# Changing a minibinder against a DUF1893 domain-containing protein

The target is a DUF1893 domain-containing protein from Xylanibacter rodentium.

Target sequence: MINRLTEILHGEQCSCVISNSGIIRTFRRRGIADLFITLKNEPKLLCGALVADKVVGKAAAALLILGGADHIYADIISTPALAMLREHGITVEFETETDHILNRTGTGWCPMEQLCHNEHQPETIKDKLEQFLRGRNGSCSISTTKT

Starting binder sequence: PLSEEEEEEIEFLFDIFEYAYDKYIEKGGGNTSELEEIFYEAMEEVEDEEIREQIRNIREFLIEMIKKANQ

Modelled complex:
């Protein structure tokens, strides 16, 4: 099954392929937006899932762990991401392992890899991503009026 | 659960963060004033004050991240 997902990953215009319970879903957004949204909106899609992804850094690994993914293939995976996934009992296959995920031009760190550089726990990384988006989260605080 | 509008906003915020950082690196780094132009342009395209606050928040995260990386 993971080999089939890898063929879809490479044969289609997608960055991530998730298989669970007989359903295969493809995702096209760059970075971690699709994983973050899936964890929020459809967490059961990730629970026990097989996932093929083009680039897996520490942030993606954290979201996959919290979603309960079972088996990951990555074209490119960073060393910290690989270690984190394996420490949580997730089967990982990959084409290339790198010290850290590079940005698009190869001139420096991927921004998400840099943002999560000093975080070591999946929950702490998820909390940081939520704080990163907080301006939206803080808007709903006022209960207030009766009119 | 996130609405479709919230999903689009999240994608937009991640995209701006990544774009601004990549431009900072392409310009050689070391000077955050070039980031201000990117964030001004992003806020000029947005009329919703709540989204502008989110853009300001990711700007603060980016600046803090750059400061720590330069230590």
């Amino acid at each position: 099954m993971i080999n089939r997902l890898t063929e879809i990953l490479h044969g289609e215009q997608c960055s991530c392929v998730i298989s669970n319970s007989g359903i295969i879903r493809t995702f096209r957004r760059r970075g971690i937006a699709d994983l973050f949204i899936t964890l929020k909106n459809e967490p059961k899609l990730l629970c026990g899932a097989l996932v093929a992804d083009k680039v897996v850094g520490k942030a993606a690994a954290a979201l996959l762990i919290l979603g309960g993914a079972d088996h990951i293939y990555a074209d490119i995976i960073s060393t910290p991401a690989l270690a984190m996934l394996r420490e949580h009992g997730i089967t990982v296959e990959f084409e290339t392992e790198t010290d850290h995920i590079l940005n698009r031009t190869g001139t420096g760190w991927c921004p998400m890899e840099q943002l999560c550089h000093n975080e070591h726990q999946p929950e702490t990384i998820k909390d940081k991503l939520e704080q990163f988006l907080r301006g939206r989260n803080g808007s709903c605080s006022i209960s207030t009026t009766k009119t | 659960p996130l609405s479709e509008e919230e999903e689009e906003e999240i994608e937009f915020l991640f995209d701006i963060f990544e774009y601004a950082y990549d431009k900072y690196i392409e310009k050689g780094g070391g000077n955050t004033s070039e980031l201000e132009e990117i964030f001004y342009e992003a806020m000029e395209e947005v009329e919703d004050e709540e989204i502008r606050e989110q853009i300001r928040n990711i700007r603060e995260f980016l600046i803090e991240m750059i400061k720590k990386a330069n230590q």

All structures and binding outcomes here come from computer prediction, not from measurement.

## E50D/N57R

Predicted binding is much weaker with E50D/N57R than with the starting design, which remains the working design. Both positions lie in the binder's third helix. N57 hydrogen-bonds to the backbone of target Q131 and F132, whereas the longer arginine only rests against target G135. Binder E50 merely grazes the target, so the lost hydrogen bonds are the likelier cause.

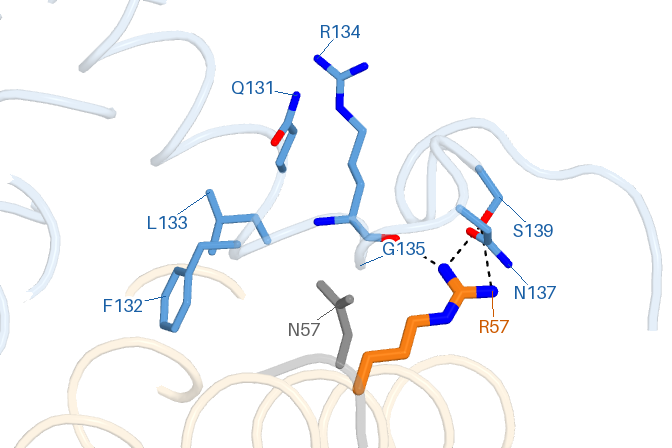
N57R near target Q131, F132 and G135, with the old side chain gray, the new one orange and target residues blue. Here and below, any dashes link polar atoms that lie close in one sampled model; only those that persist from model to model count as bonds in the text.

## I10E/N57D

The calculation strongly disfavors I10E/N57D and cannot place this variant reliably. In the working design, I10 of the first helix sits against the target's hydrophobic F36 and L133, a poor setting for a charge. Aspartate at 57 also lacks asparagine's hydrogen-bond donor. Either change could be responsible.

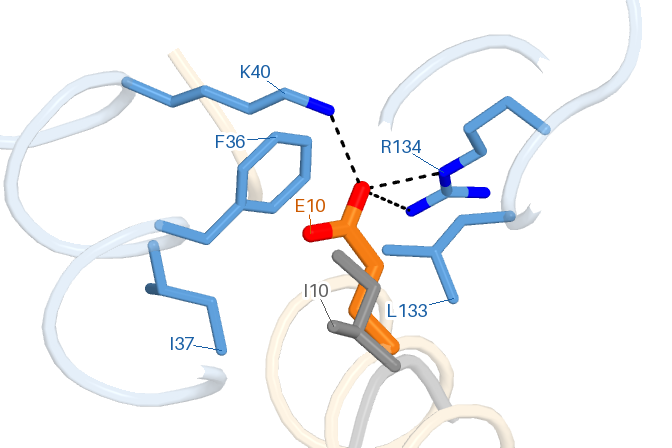
I10E beside target F36, I37 and L133.

## E53S/A69M

With E53S/A69M, predicted binding is stronger, and this variant becomes the working design. In the third helix, E53 has no lasting contact, while serine brushes target G135 and R136. Methionine at 69 lies against target Q114, which alanine hardly reaches. Binder Y21 also gains a hydrogen bond to the target's W109 backbone. Fuller packing may help, but neither change is tested alone.

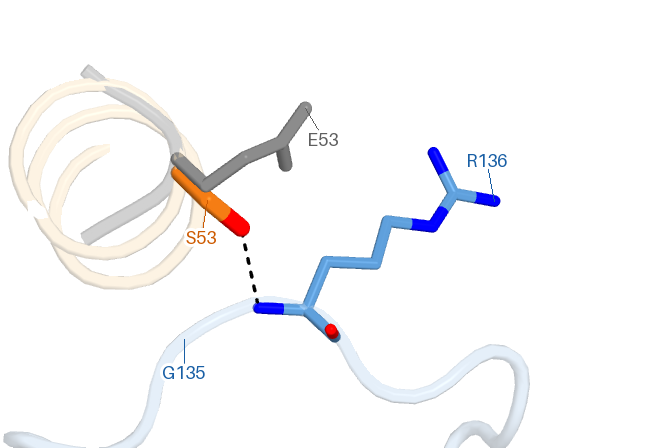
E53S near target G135 and R136.

## F17W/I25S

F17W/I25S makes predicted binding much weaker. Both changes are in the first helix. Tryptophan keeps phenylalanine's contacts with target P111, M112 and F132 and adds L115, while serine gives up most of I25's contact with target T107. Binder Y21 loses its hydrogen bond too. The larger ring may fit awkwardly, or serine may be too small.

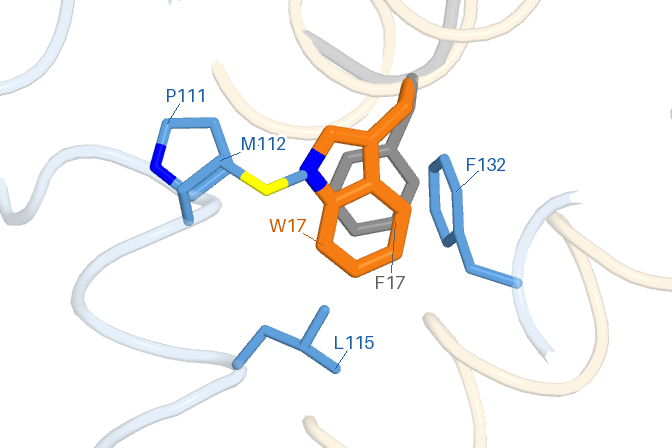
F17W among target P111, M112, L115 and F132.

## Y21R/N57M

Y21R/N57M is heavily disfavored by the calculation, which finds no dependable binding position. The binder loses the Y21 ring, which lies against target W109 and P111, and the N57 amide, which hydrogen-bonds to the backbone of target Q131, F132 and R134. Methionine's side chain cannot donate such bonds, though the blame cannot be divided.

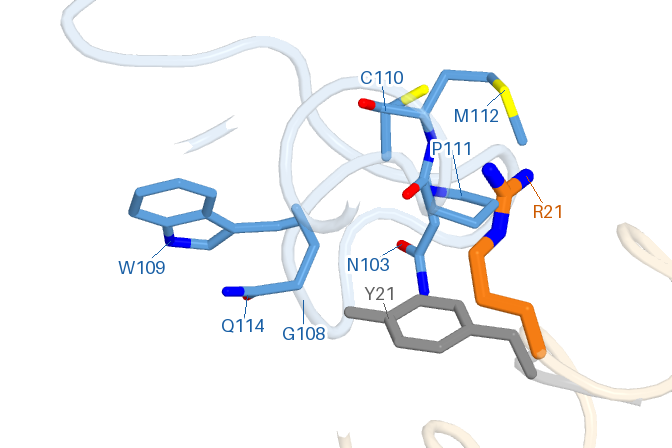
Y21R near target W109 and P111, with the variant laid onto the earlier design's pose.

## E26S

Predicted binding is essentially unchanged by E26S, and the change is not kept. E26, in the first helix, only skims target loop residues R104, T105 and T107, and serine makes no consistent contact. The position appears peripheral.

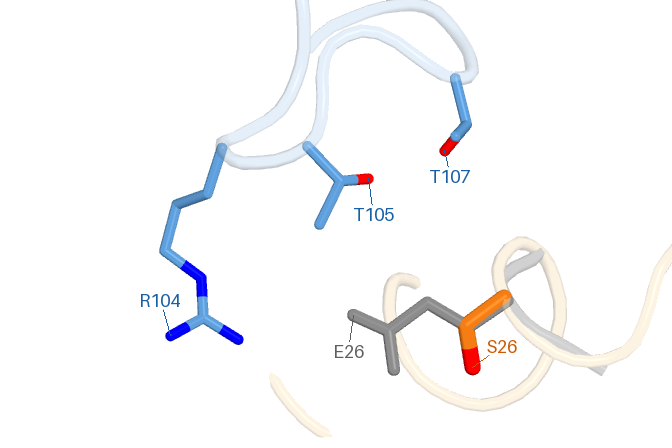
E26S near target R104, T105 and T107.

## E7L/N57Y

For E7L/N57Y, predicted binding is far weaker. Leucine in the first helix still touches target I37 but cannot make E7's hydrogen bond to target N41. Tyrosine at 57 lies along target Q131, F132 and R134, yet hydrogen-bonds only to the Q131 backbone. The added nonpolar contact apparently fails to compensate for the polar bonds lost.

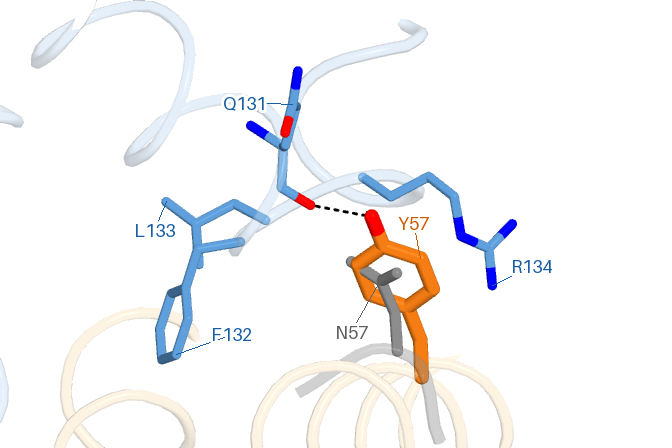
N57Y beside target Q131, F132 and R134.

## Q54K

The calculation favors Q54K, and it joins the working design. This third-helix position keeps its contact with target G135 but loses a hydrogen bond to the target's L133 backbone. The salt bridge from binder E18 to target R30 also disappears. The contacts do not explain the gain, but they suggest that both bonds are dispensable.

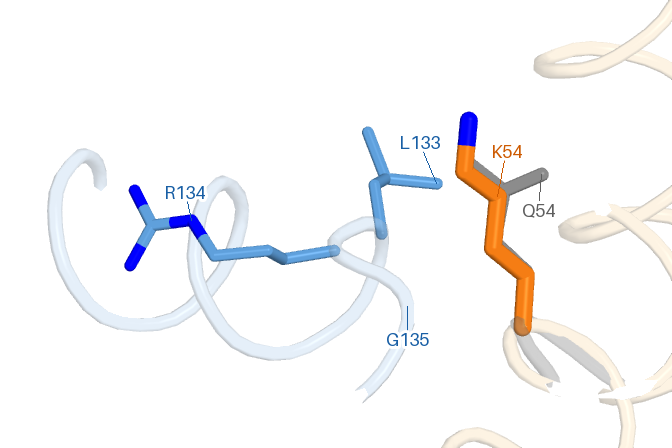
Q54K near target L133, R134 and G135.

## Y21H/K54R

Predicted binding becomes much weaker with Y21H/K54R. Histidine stays against target P111 but hydrogen-bonds to Q114 instead of the W109 backbone, and arginine loses lysine's contact with target G135. The binder settles differently, taking its N57 away from hydrogen bonds to target Q131 and F132. This rearrangement may matter more than either local difference.

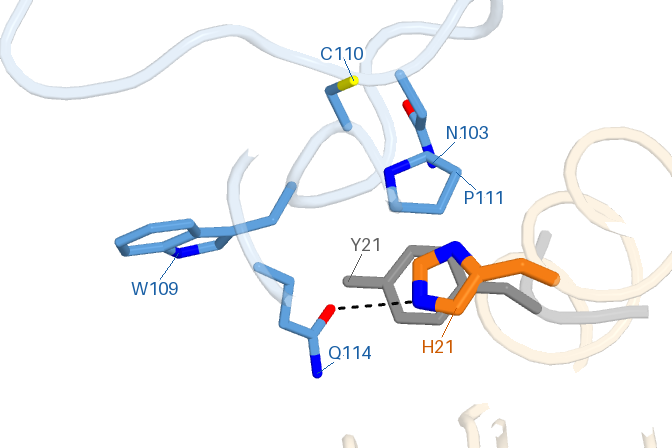
Y21H near target W109, P111 and Q114.

## K54R/I58T

K54R/I58T is disfavored by the calculation. Arginine again finds no stable partner. In the third helix, I58 rests on target F132, but the smaller, polar threonine meets target R136 instead as the binder moves. Both variants containing R54 reposition the binder, which casts suspicion on arginine without isolating it.

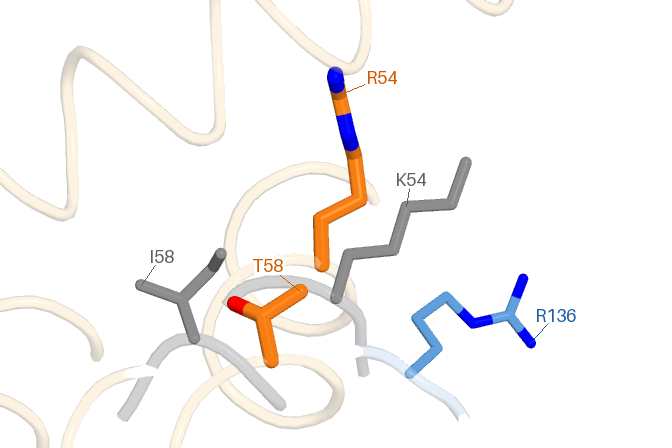
K54R/I58T near target R136, with the old binder laid onto the new pose.

## P1T/M69Y

Predicted binding is weaker for P1T/M69Y. At the binder's N-terminus, either residue only grazes target N41. Tyrosine at 69 keeps the contact with target Q114, reaches H117 and hydrogen-bonds to N118, while binder Y21 loses its bond to target W109. The contacts offer no clear explanation, and a broader interface is evidently no guarantee of improvement.

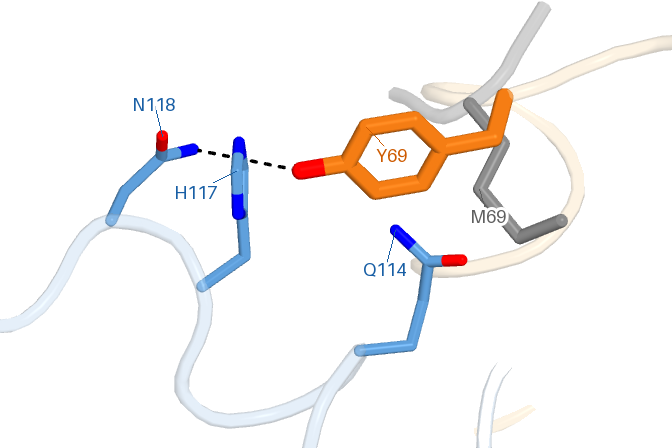
M69Y beside target Q114, H117 and N118.

## E60H

On its own, E60H leaves predicted binding far weaker. E60, in the third helix, forms a salt bridge with target R136, which the mostly neutral histidine cannot replace. The binder shifts, separating its F17 from target L115 and its K54 from target G135. The charge pair probably helps hold this design in position.

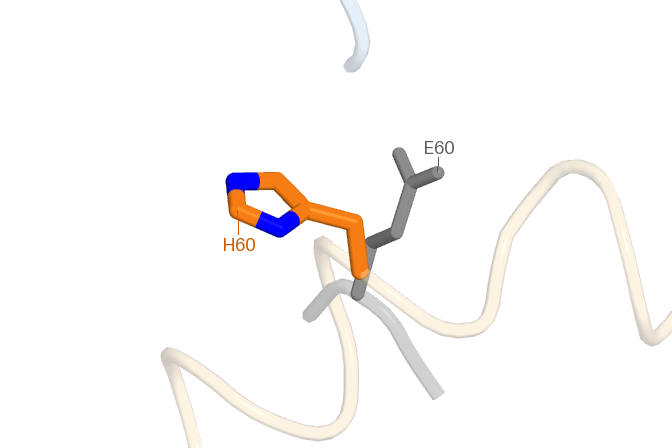
E60H with the old binder laid onto the new pose, where no target residue is close enough to be drawn.

## I58A/F61M

I58A/F61M gives stronger predicted binding, and both changes are carried forward. Alanine still touches target F132, and methionine, a helical turn away, keeps the contacts with target Q131 and F132 while releasing K128. Elsewhere, binder L2 gains target F36 and L133, which binder L13 and F14 no longer both reach as before, and binder E6 pairs with target R134. Less bulk around F132 may let the helices seat better, though neither change can be credited alone.

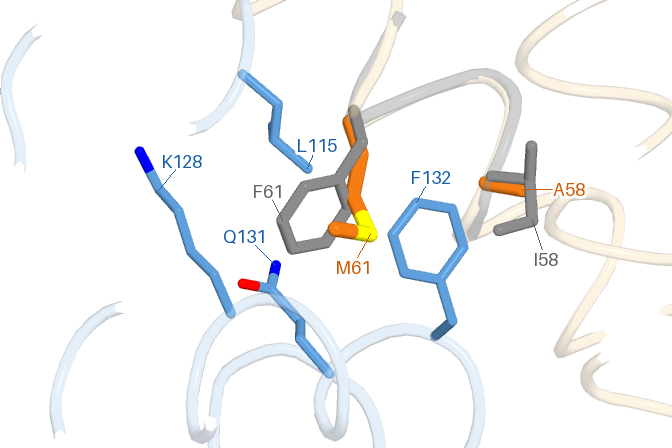
I58A/F61M near target K128, Q131 and F132.

## I25M

The calculation is indifferent to I25M, so isoleucine stays. Both side chains lie against target T107, suggesting that either nonpolar shape suffices. The salt bridges from binder E6 and E64 to target R134 and R136 disappear with no evident net cost.

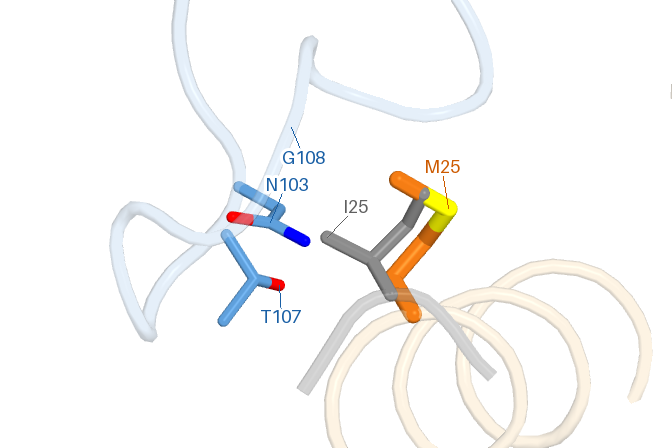
I25M near target N103, T107 and G108.

## F17M

Predicted binding is much weaker with F17M. Methionine retains target P111 and F132 but exchanges L115 for M112, and binder L2 loses target F36 and L133. Because this change stands alone, it suggests that the patch needs more than hydrophobicity, probably phenylalanine's flat, rigid ring.

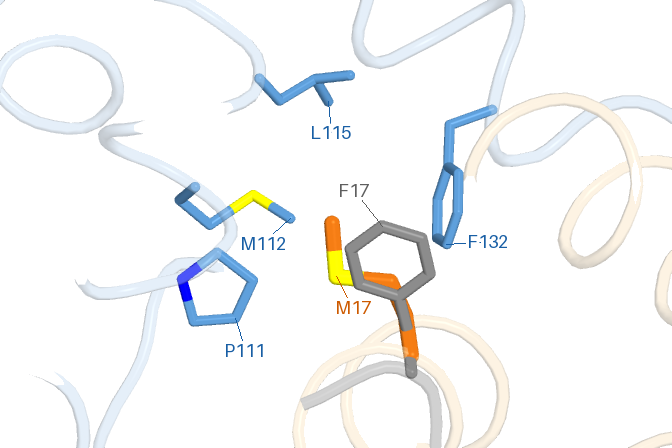
F17M among target P111, M112, L115 and F132.

## F17L/E64F

The calculation strongly disfavors F17L/E64F. Leucine touches target M112 and F132 but misses P111 and L115. In the third helix, phenylalanine at 64 removes a salt bridge to target R136 and finds no new partner. Since the I25M variant tolerates losing that bridge, the missing ring at 17 is the likelier cause.

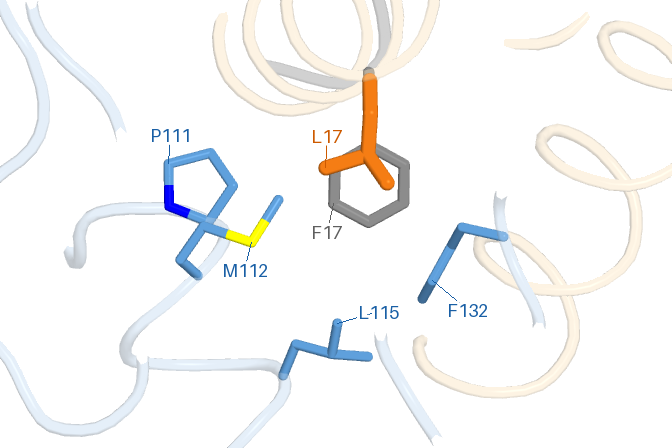
F17L among target P111, M112, L115 and F132.

## Y21W

Y21W leaves predicted binding about level and is not adopted. Y21 now rests only on target P111. Tryptophan keeps that contact and hydrogen-bonds to the target's W109 backbone, so either large aromatic side chain seems to suit this loop.

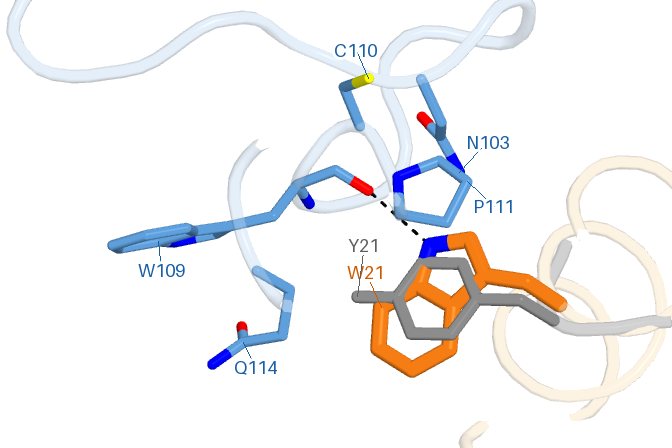
Y21W near target W109 and P111.

## The final design

The best design carries E53S/Q54K/I58A/F61M/A69M. Its predicted binding is much stronger than that of the starting design, and its interface is modelled with confidence.

Final binder sequence: PLSEEEEEEIEFLFDIFEYAYDKYIEKGGGNTSELEEIFYEAMEEVEDEEIRSKIRNAREMLIEMIKKMNQ

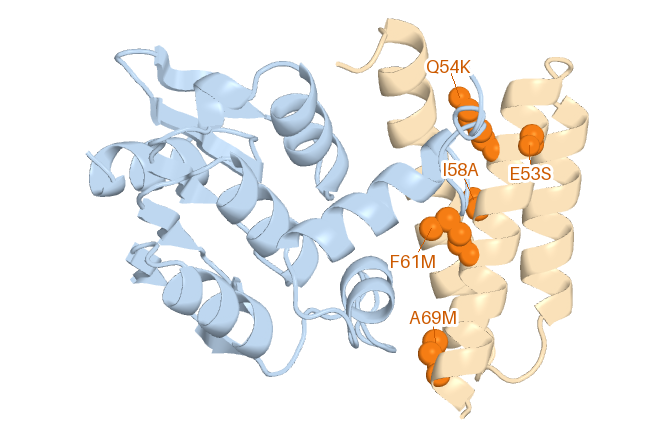
The whole final complex, with the target pale blue, the binder pale orange and side chains that differ from the start as orange spheres.

## What this target wants from a binder

The predictions favor a nonpolar core around target F132. Binder L2, I10, L13 and F14 cover the surface extending from there to target F36 and I37. Phenylalanine is preferred at binder position 17, against target P111, L115 and F132, with tyrosine or tryptophan at 21 and isoleucine or methionine at 25. On the third helix, the calculation favors A58 paired with M61 beside target F132, S53 paired with M69, and lysine over glutamine at 54.

Certain polar residues also look worth keeping. Binder N57 hydrogen-bonds to the target's backbone, and every variant replacing it fares much worse in the calculation, though always alongside another change. Glutamate at 60 is strongly favored over histidine, although its bridge to target R136 is not evident in the final model.

The predictions argue against methionine at 17. Less certainly, because the changes come in pairs, they also argue against leucine or tryptophan there, a charge at 10, arginine or histidine at 21, and arginine at 54.